# Computational notebook: a two-helix minibinder against Mpv17

Mpv17 is a protein of the mitochondrial inner membrane, and the site studied here, on the Tephritidae protein, poses a mostly greasy problem. Its helices offer small and large nonpolar side chains, with two aromatic ones among them, but a positive charge sits at one edge and a short polar loop at another. A binder must cover the nonpolar surface closely and still satisfy the polar groups around it.

Target, Mpv17 (possibly one domain of it): MSTSIRALITEGIRVGAIMGAGDALCQTWVENRELRNLDVNRMLRFASVGVVYVGPALKIWYGALDKIVSKSNPPMKRALKKMAIDQTAFAPAFIASLIGIFGLINGETTTVIKERFQNDYLSILSRNYMLWPAAQVINFSLVPLNYQVLYAQFVSLIWNTYLSMKLNDEQK

Starting binder, 69 residues: SKTAVLIAVLKLLIKQATEMYDEVEEDIEEEIESGEPPDYRLVLLKKALKKFISFLKAALRMAEEYAAQ

Computed backbone of the complex, before any changes:
């Protein structure tokens, strides 16, 4: 498996495109913004985080996880161990990092970022656990390593779109 | 219109899923050329991607029909 700079850039561009497109979908279908009123800067910030952070971080993490959990285990036991480590250690830290990174790139003060942690972190983490343990067992058992990041991003886009629409419908 | 954004997103997803399908197919072909049986996970992923792409194309068709009204 090559981890060349070109491979990391390619993976980051794929993730960035999905994250940017996801924000465009959110602005139009959840926030009901007209096309002329789209916040393109927000879309670019989502895409940038995908290119620079999310894509590379997940690629490095899934590669490390593949090495950490022994291949001597049966395939399903390996997948369950990977999921357990991923969801108990990585997911909480990754979600926390995203709150901080988006806060900083949006120009928010440390006070505002702290408030997001206090108000939103547990809710976001709880919603993560509604889907992601099952999704990651499938990922780690059935998806070859080279495709695990892209799988996660497809699932993330679909889940976040569904959840956003569901919550919007319930409030109306 | 917001339907235009949905159409653009669906086209992006179809493009990326098709590229992934082609990469998986190349990996399967490489395993066959090396004399090994293909990894069953690649075969399942190829089948799952084919169904996912078909679903996305159906969704795109529905969105385009709605936009034409």
């Amino acid at each position: 498996m090559s981890t060349s700079i070109r491979a990391l850039i390619t993976e980051g561009i794929r993730v960035g495109a999905i994250m940017g497109a996801g924000d465009a979908l959110c602005q139009t279908w959840v926030e009901n913004r007209e096309l002329r009123n789209l916040d393109v800067n927000r879309m670019l910030r989502f895409a940038s985080v995908g290119v620079v952070y999310v894509g590379p971080a997940l690629k490095i993490w899934y590669g490390a996880l593949d090495k950490i959990v022994s291949k001597s285990n049966p395939p399903m036991k390996r997948a369950l161990k990977k999921m357990a480590i991923d969801q108990t250690a990585f997911a909480p830290a990754f979600i926390a990092s995203l709150i901080g990174i988006f806060g900083l790139i949006n120009g928010e003060t440390t006070t505002v970022i702290k408030e997001r942690f206090q108000n939103d972190y547990l809710s976001i983490l709880s919603r993560n656990y509604m889907l992601w343990p099952a999704a990651q067992v499938i990922n780690f058992s059935l998806v070859p390593l080279n495709y695990q990041v892209l799988y996660a991003q497809f699932v993330s886009l679909i889940w976040n779109t569904y959840l956003s629409m569901k919550l919007n419908d319930e409030q109306k | 219109s917001k339907t235009a954004v949905l159409i653009a997103v669906l086209k992006l997803l179809i493009k990326q899923a098709t590229e992934m399908y082609d990469e998986v197919e190349e990996d399967i072909e490489e395993e066959i050329e090396s004399g090994e049986p293909p990894d069953y996970r690649l075969v399942l992923l190829k089948k799952a991607l084919k169904k996912f792409i078909s679903f996305l194309k159906a969704a795109l068709r529905m969105a385009e029909e709605y936009a034409a009204q």

In the starting model, binder helix 1 ran along target Trp29, Thr28, Ala24, Ala21 and Ala17, then on to Arg14 and Tyr147. Binder helix 2 covered Leu142, Pro144 and Tyr147 and reached Phe154. Both the structures and the binding effects below were computed by a prediction model; nothing was measured in a laboratory, and whether any design binds is unknown. Each mutant was built on the incumbent, the best design so far.

## Around Leu142 and Phe154

The first mutant combined p.Lys15Phe in helix 1 with p.Tyr40Trp in helix 2. The predicted effect was positive, and both mutations were kept. Residue 15 had no steady target contact before or after. Tyr40 had only grazed target Ser141, whereas Trp40 lay against Leu142. The larger aromatic surface may have helped.

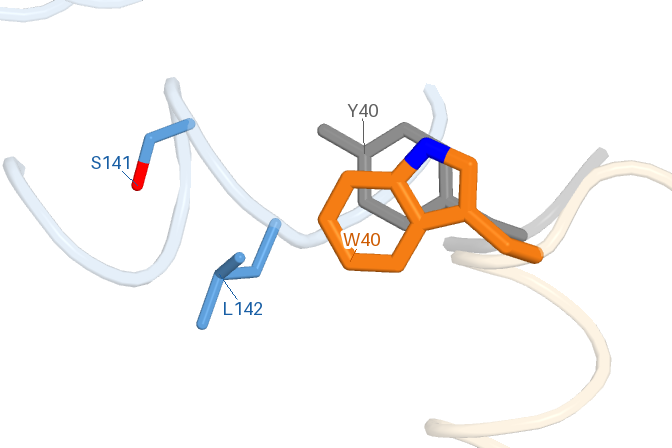
p.Tyr40Trp with target residues Ser141 and Leu142; old side chain gray, new one orange, target blue. Throughout, dashed lines are the polar contacts of just the one model drawn; the text follows the consensus of the predictions, so the two can differ.

Next came p.Leu13Tyr and p.Glu23Met in helix 1, with p.Lys51Arg in helix 2. The predicted effect was positive and large, so this mutant became the incumbent. Leu13 had packed against target Phe154 and Leu157; Tyr13 kept both, added Ile18, and its side chain hydrogen-bonded to the backbone of Phe154. Met23 gave up a salt bridge with Arg14 but kept its contacts with Tyr147. Residue 51 touched nothing. Tyrosine's pairing of an aromatic ring with a polar hydroxyl plausibly contributed, though the mutations were not separated.

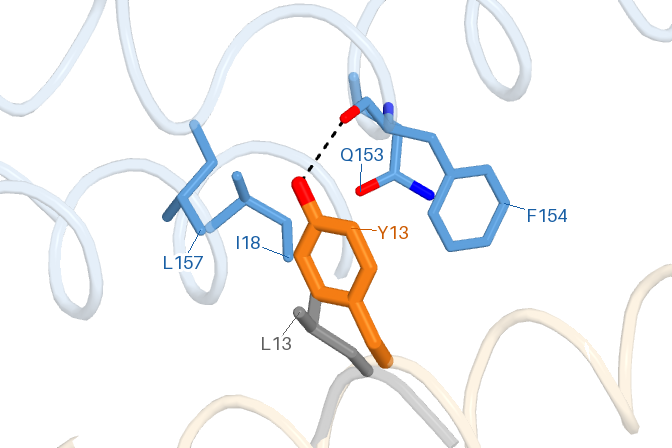
p.Leu13Tyr with target residues Ile18, Gln153, Phe154 and Leu157.

Two helix 2 mutations followed, p.Arg41Val and p.Phe52Val. The predicted effect was negative and large, and the incumbent stayed. Arg41 had lain along target Leu142 and Pro144, and Phe52 against Phe154. The model could not place the mutant reliably, so its contacts are unknown. Valine is smaller than either residue it replaced, which may have left both areas poorly covered.

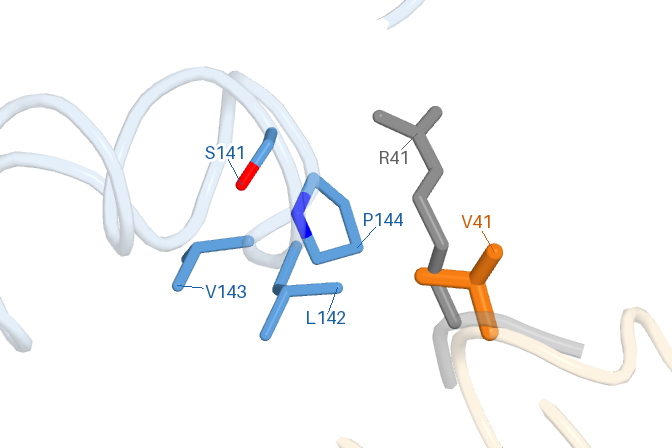
p.Arg41Val, laid onto the earlier design's pose, with target residues Ser141, Leu142, Val143 and Pro144.

## Pro144, Tyr147 and the middle of helix 1

The next mutant carried p.Thr3Asp in helix 1 and p.Leu42Gln and p.Leu44Phe in helix 2. The predicted effect was strongly negative, and none was kept. Thr3 had only brushed target Trp29; Leu42 had packed on Pro144 and Tyr147, and Leu44 on Leu142. No trustworthy placement emerged. Polar Gln42 on a nonpolar patch is one possible cost among three.

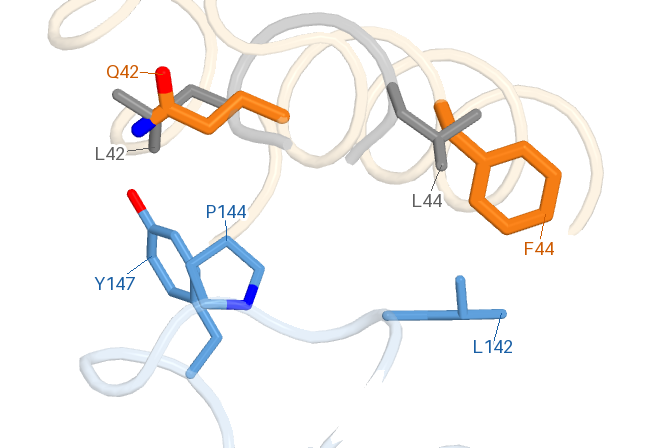
p.Leu42Gln and p.Leu44Phe with target residues Leu142, Pro144 and Tyr147.

In the following mutant, p.Tyr13Asn and p.Val24His changed helix 1 while p.Leu42Met changed helix 2. A large negative effect was predicted, and the incumbent held. Tyr13 had its contacts with target Ile18, Phe154 and Leu157; Val24 and Leu42 both lay on Tyr147, which Val24 also met through a backbone hydrogen bond. The new pose was too uncertain to read. Asparagine lacks tyrosine's aromatic ring, a plausible part of the loss.

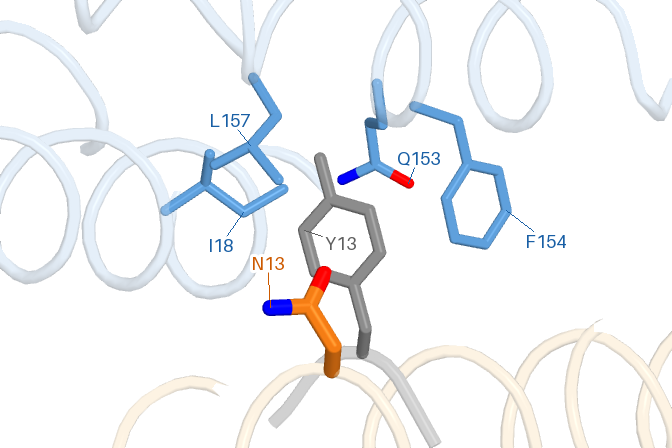
p.Tyr13Asn with target residues Ile18, Gln153, Phe154 and Leu157.

Helix 1 then took p.Ala17Thr, and helix 2 took p.Leu42Ala and p.Leu44Phe. The predicted effect was negative, again by a wide margin, and the mutant was dropped. Thr17 still packed on target Phe154, but Ala42 kept only a trace of contact with Pro144 and lost Tyr147, and Phe44 met Leu142 more weakly than Leu44 had. Elsewhere, Lys2 lost its hydrogen bond to Asn32, Gln16 its packing on Phe154, and Met23 its backbone bond to Tyr147. Alanine was probably too small to cover leucine's patch.

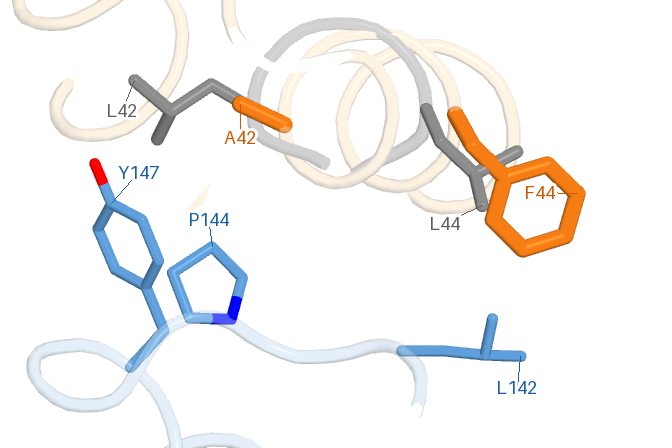
p.Leu42Ala and p.Leu44Phe with target residues Leu142, Pro144 and Tyr147.

## The alanine groove and its flanks

Two positions in helix 1 changed together, p.Val5His and p.Ala17Pro. The predicted effect was negative and large, leaving the incumbent in place. Val5 had packed among target Ala24, Leu25 and Thr28, and Ala17 against Phe154. The model offered no dependable pose for the pair. Proline fits poorly inside a helix, which may have mattered as much as histidine's polarity.

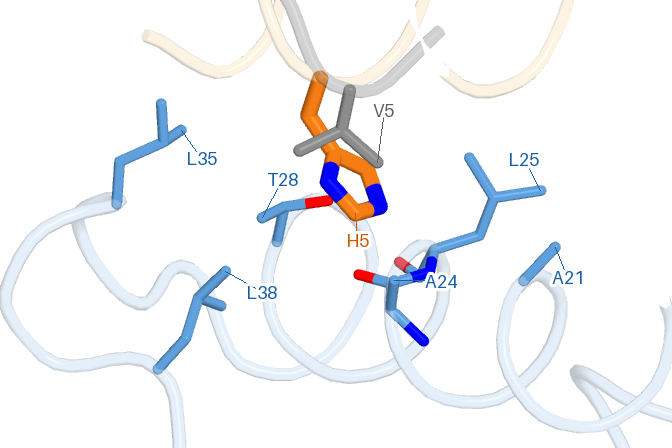
p.Val5His, laid onto the earlier design's pose, with target residues Ala21, Ala24, Leu25, Thr28, Leu35 and Leu38.

The next mutant had p.Ile32Glu in helix 1, with p.Trp40Tyr and p.Ala48Ser in helix 2. Its predicted effect was negative and large, and it was set aside. Residues 32 and 48 had no steady target contact in either design. Trp40 had packed on target Leu142, while Tyr40 only skimmed Ser141 and Leu142. The smaller aromatic surface may explain part of the drop, but contacts cannot exclude the other two mutations.

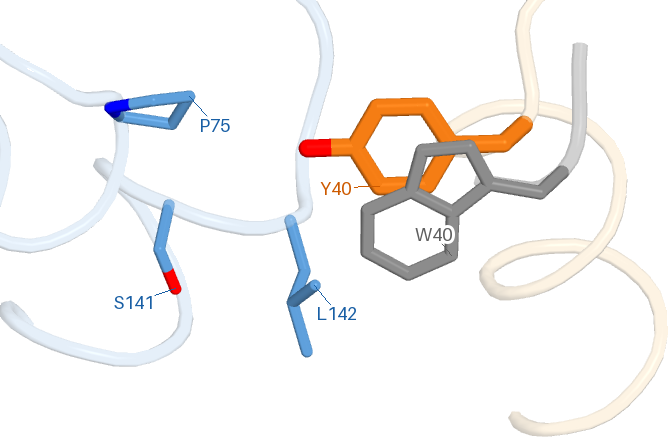
p.Trp40Tyr with target residues Pro75, Ser141 and Leu142.

Then p.Tyr13Met and p.Asp27Glu entered helix 1 and p.Leu44Ile entered helix 2. A strongly negative effect was predicted, and the incumbent remained. Met13 kept target Leu157 and reached Ile158, but lost Ile18, Phe154 and the hydrogen bond. Glu27 preserved the bond to Tyr147; Ile44 lost Leu142. Lys2, Val9 and Met20 each lost a contact too, while Leu6 gained Leu25. Methionine has neither ring nor hydroxyl, a likely handicap at position 13.

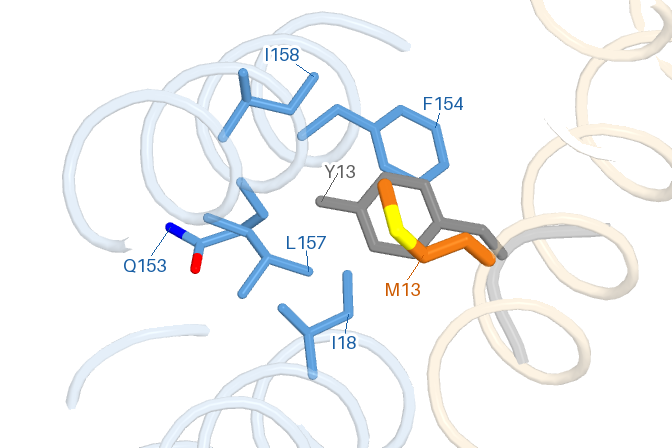
p.Tyr13Met with target residues Ile18, Gln153, Phe154, Leu157 and Ile158.

## From Trp29 to Arg14

Helix 1 received p.Leu6Ile and p.Glu31Gln, and helix 2 p.Leu49Ala. The predicted effect was positive, and all three mutations joined the incumbent. Leu6 had only lightly met target Trp29; Ile6 packed firmly on it. Residues 31 and 49 had no steady contact before or after. The fuller contact with Trp29 may have helped, but the gain cannot be assigned to it alone.

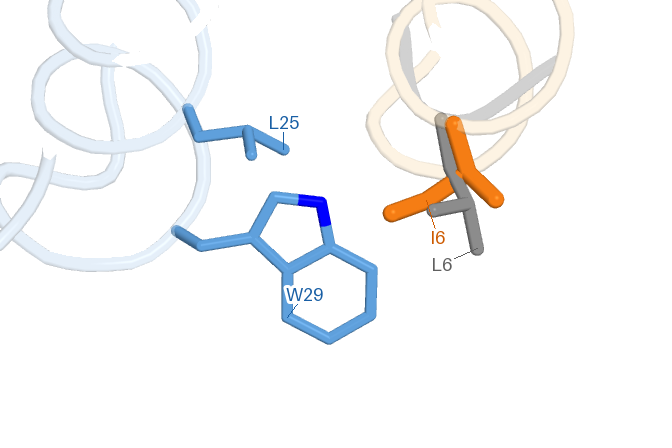
p.Leu6Ile with target residues Leu25 and Trp29.

A further mutant joined p.Gln16Asp in helix 1 to p.Leu45Ser in helix 2. The predicted effect was negative, though less severely than in the other rejected mutants so far, and neither mutation was kept. Gln16 had hydrogen-bonded through its side chain to the backbone of target Arg14 and to Gln153; Asp16 kept only the second bond, along with packing on Arg14 and Phe154. Leu45 had packed on Tyr147, but Ser45 just brushed Leu142 and Pro144. Serine's small, polar side chain plausibly left Tyr147 less covered.

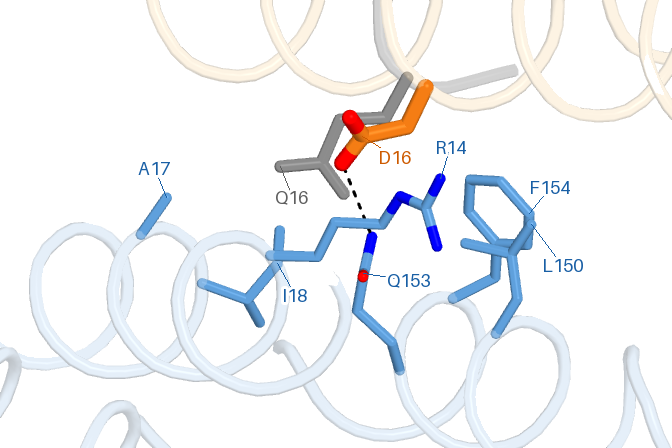
p.Gln16Asp with target residues Arg14, Ala17, Ile18, Leu150, Gln153 and Phe154.

Next, p.Ile6Arg and p.Gln16Arg were placed in helix 1 and p.Leu44Phe in helix 2. The predicted effect was negative and large, and the incumbent stood. Arg6 kept target Trp29, added Leu25 and hydrogen-bonded to the backbone of Thr28, and Phe44 still packed on Leu142. Arg16, however, lost both hydrogen bonds and Phe154, and sat close to Arg14. Repulsion between like charges is the likeliest reason, although the mutations came together.

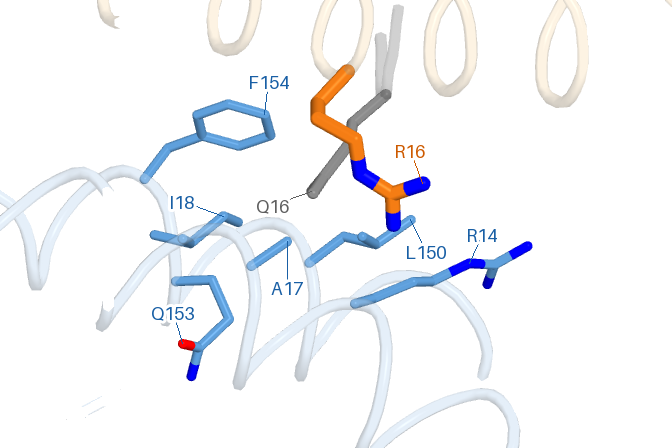
p.Gln16Arg with target residues Arg14, Ala17, Ile18, Leu150, Gln153 and Phe154.

## Both helices, end to end

The mutant with p.Ile6Val in helix 1 and p.Leu42Val and p.Leu44Asn in helix 2 came next. Its predicted effect was negative, with a large drop, and it was discarded. Ile6 had packed on target Trp29, Leu42 on Pro144 and Tyr147, and Leu44 on Leu142. With no reliable pose, their replacements' contacts stay unknown. Two smaller side chains and a polar one may have thinned the nonpolar cover.

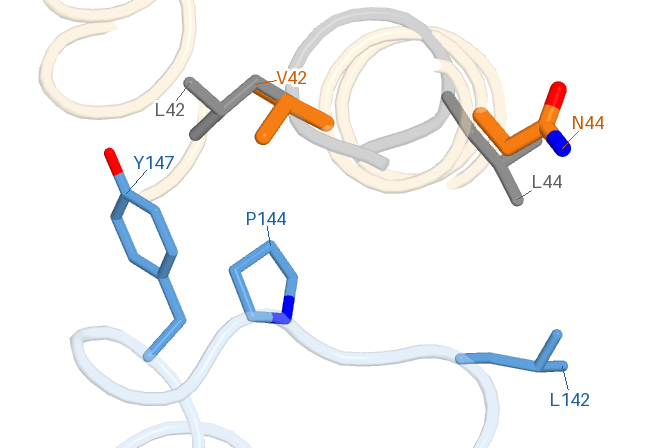
p.Leu42Val and p.Leu44Asn with target residues Leu142, Pro144 and Tyr147.

One mutation in each helix followed, p.Ala4Ser and p.Phe52His. The predicted effect was negative and large, so the incumbent was unchanged. Ala4 had made only slight contact with target Leu35, whereas Phe52 packed on Phe154. The model did not settle on a credible pose. Histidine is more polar than phenylalanine and may suit Phe154 less well.

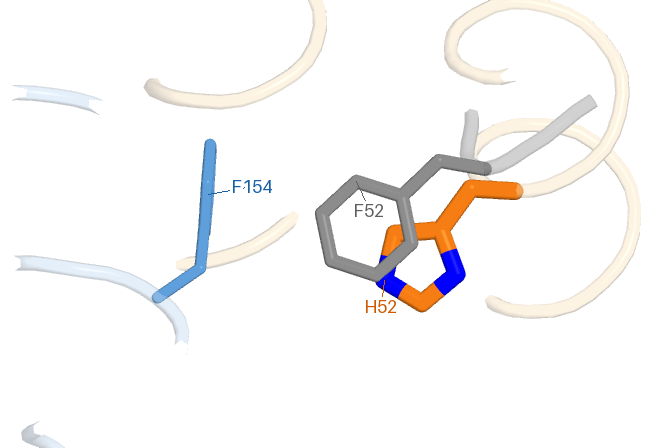
p.Phe52His with target residue Phe154.

The next mutant combined p.Ser1Val at the N-terminal end, p.Val5Thr in helix 1 and p.Arg41Phe in helix 2. A large negative effect was predicted, and all three were rejected. Ser1 had touched target Leu35, and Val5 had packed on Ala24, Leu25 and Thr28. Arg41 had packed on Leu142 and Pro144 while its side chain hydrogen-bonded to the backbone of Ser141. The mutant's pose was unreliable, but phenylalanine cannot make that hydrogen bond, a plausible loss.

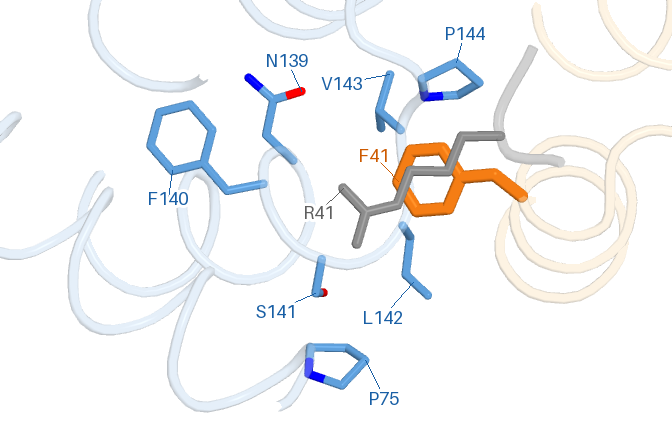
p.Arg41Phe with target residues Pro75, Asn139, Phe140, Ser141, Leu142, Val143 and Pro144.

Three helix 1 mutations were then combined: p.Ile6Met, p.Tyr13Gly and p.Ala17Gly. The predicted effect was negative and large, and the incumbent survived. Met6 kept target Trp29 and added Leu25, but Gly13 and Gly17 retained only faint contact with Phe154. Lys2 gained Thr28 and lost its hydrogen bond to Asn32. Glycine has no side chain to cover a nonpolar surface, which probably outweighed the gains.

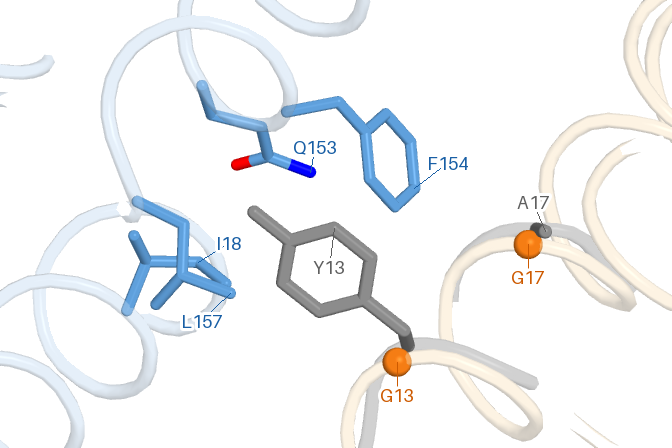
p.Tyr13Gly and p.Ala17Gly with target residues Ile18, Gln153, Phe154 and Leu157.

Another mutant changed the start of the binder with p.Ser1Asp and p.Lys2Ser, and helix 1 further along with p.Val9Ile. The predicted effect was negative and large, and nothing was carried forward. Ser1 had packed on target Leu35, Lys2 had met Trp29 and hydrogen-bonded to Asn32, and Val9 had packed on Leu25 and Leu157. No pose was firm enough to interpret. Serine is much shorter than lysine, so the contacts at Trp29 and Asn32 may have suffered.

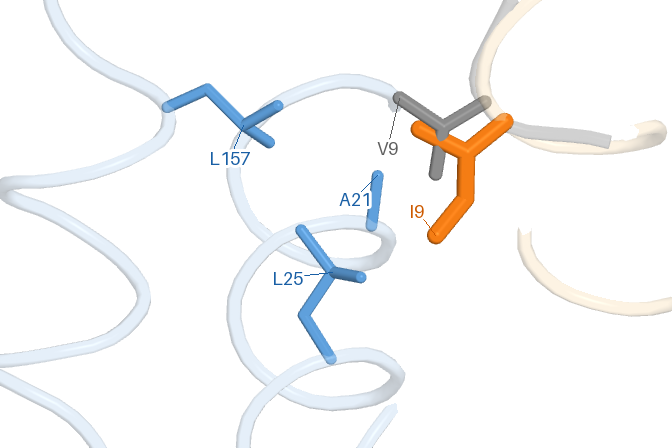
p.Val9Ile, laid onto the earlier design's pose, with target residues Ala21, Leu25 and Leu157.

The best design overall was therefore the incumbent created by p.Leu6Ile, p.Glu31Gln and p.Leu49Ala, which also carried Phe15, Trp40, Tyr13, Met23 and Arg51. Against the starting design, its predicted effect was positive and large.

Final binder: SKTAVIIAVLKLYIFQATEMYDMVEEDIEEQIESGEPPDWRLVLLKKAAKRFISFLKAALRMAEEYAAQ

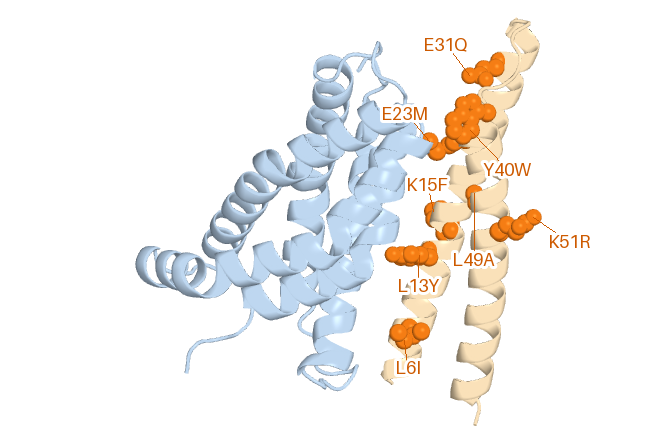
The whole final complex, target pale blue and binder pale orange, with side chains that differ from the start as orange spheres.

## What this target wants from a binder

Every mutant changed at least two residues, so these lessons describe what the predictions favor, not proven single effects. On helix 1, they favor tyrosine at position 13, against target Ile18, Phe154 and Leu157; asparagine, methionine and glycine all appeared in rejected mutants. Small alanine at 17 and valine at 5 look worth keeping, as does isoleucine at 6 beside Trp29. Position 16 favors a neutral, hydrogen-bonding glutamine near Arg14, where a second positive charge looks especially risky.

On helix 2, the predictions favor tryptophan at 40 and leucine at 44 over Leu142, and leucine at 42 and 45 over Pro144 and Tyr147. Even nonpolar substitutes at 42 and 44 came with large losses, for reasons the contacts do not fully settle. Arginine at 41 serves both the nonpolar surface and the Ser141 backbone, and phenylalanine at 52 suits Phe154. Overall, the predictions advise against shrinking these nonpolar side chains, placing polar ones over the greasy patches, or putting glycine or proline in the middle of helix 1.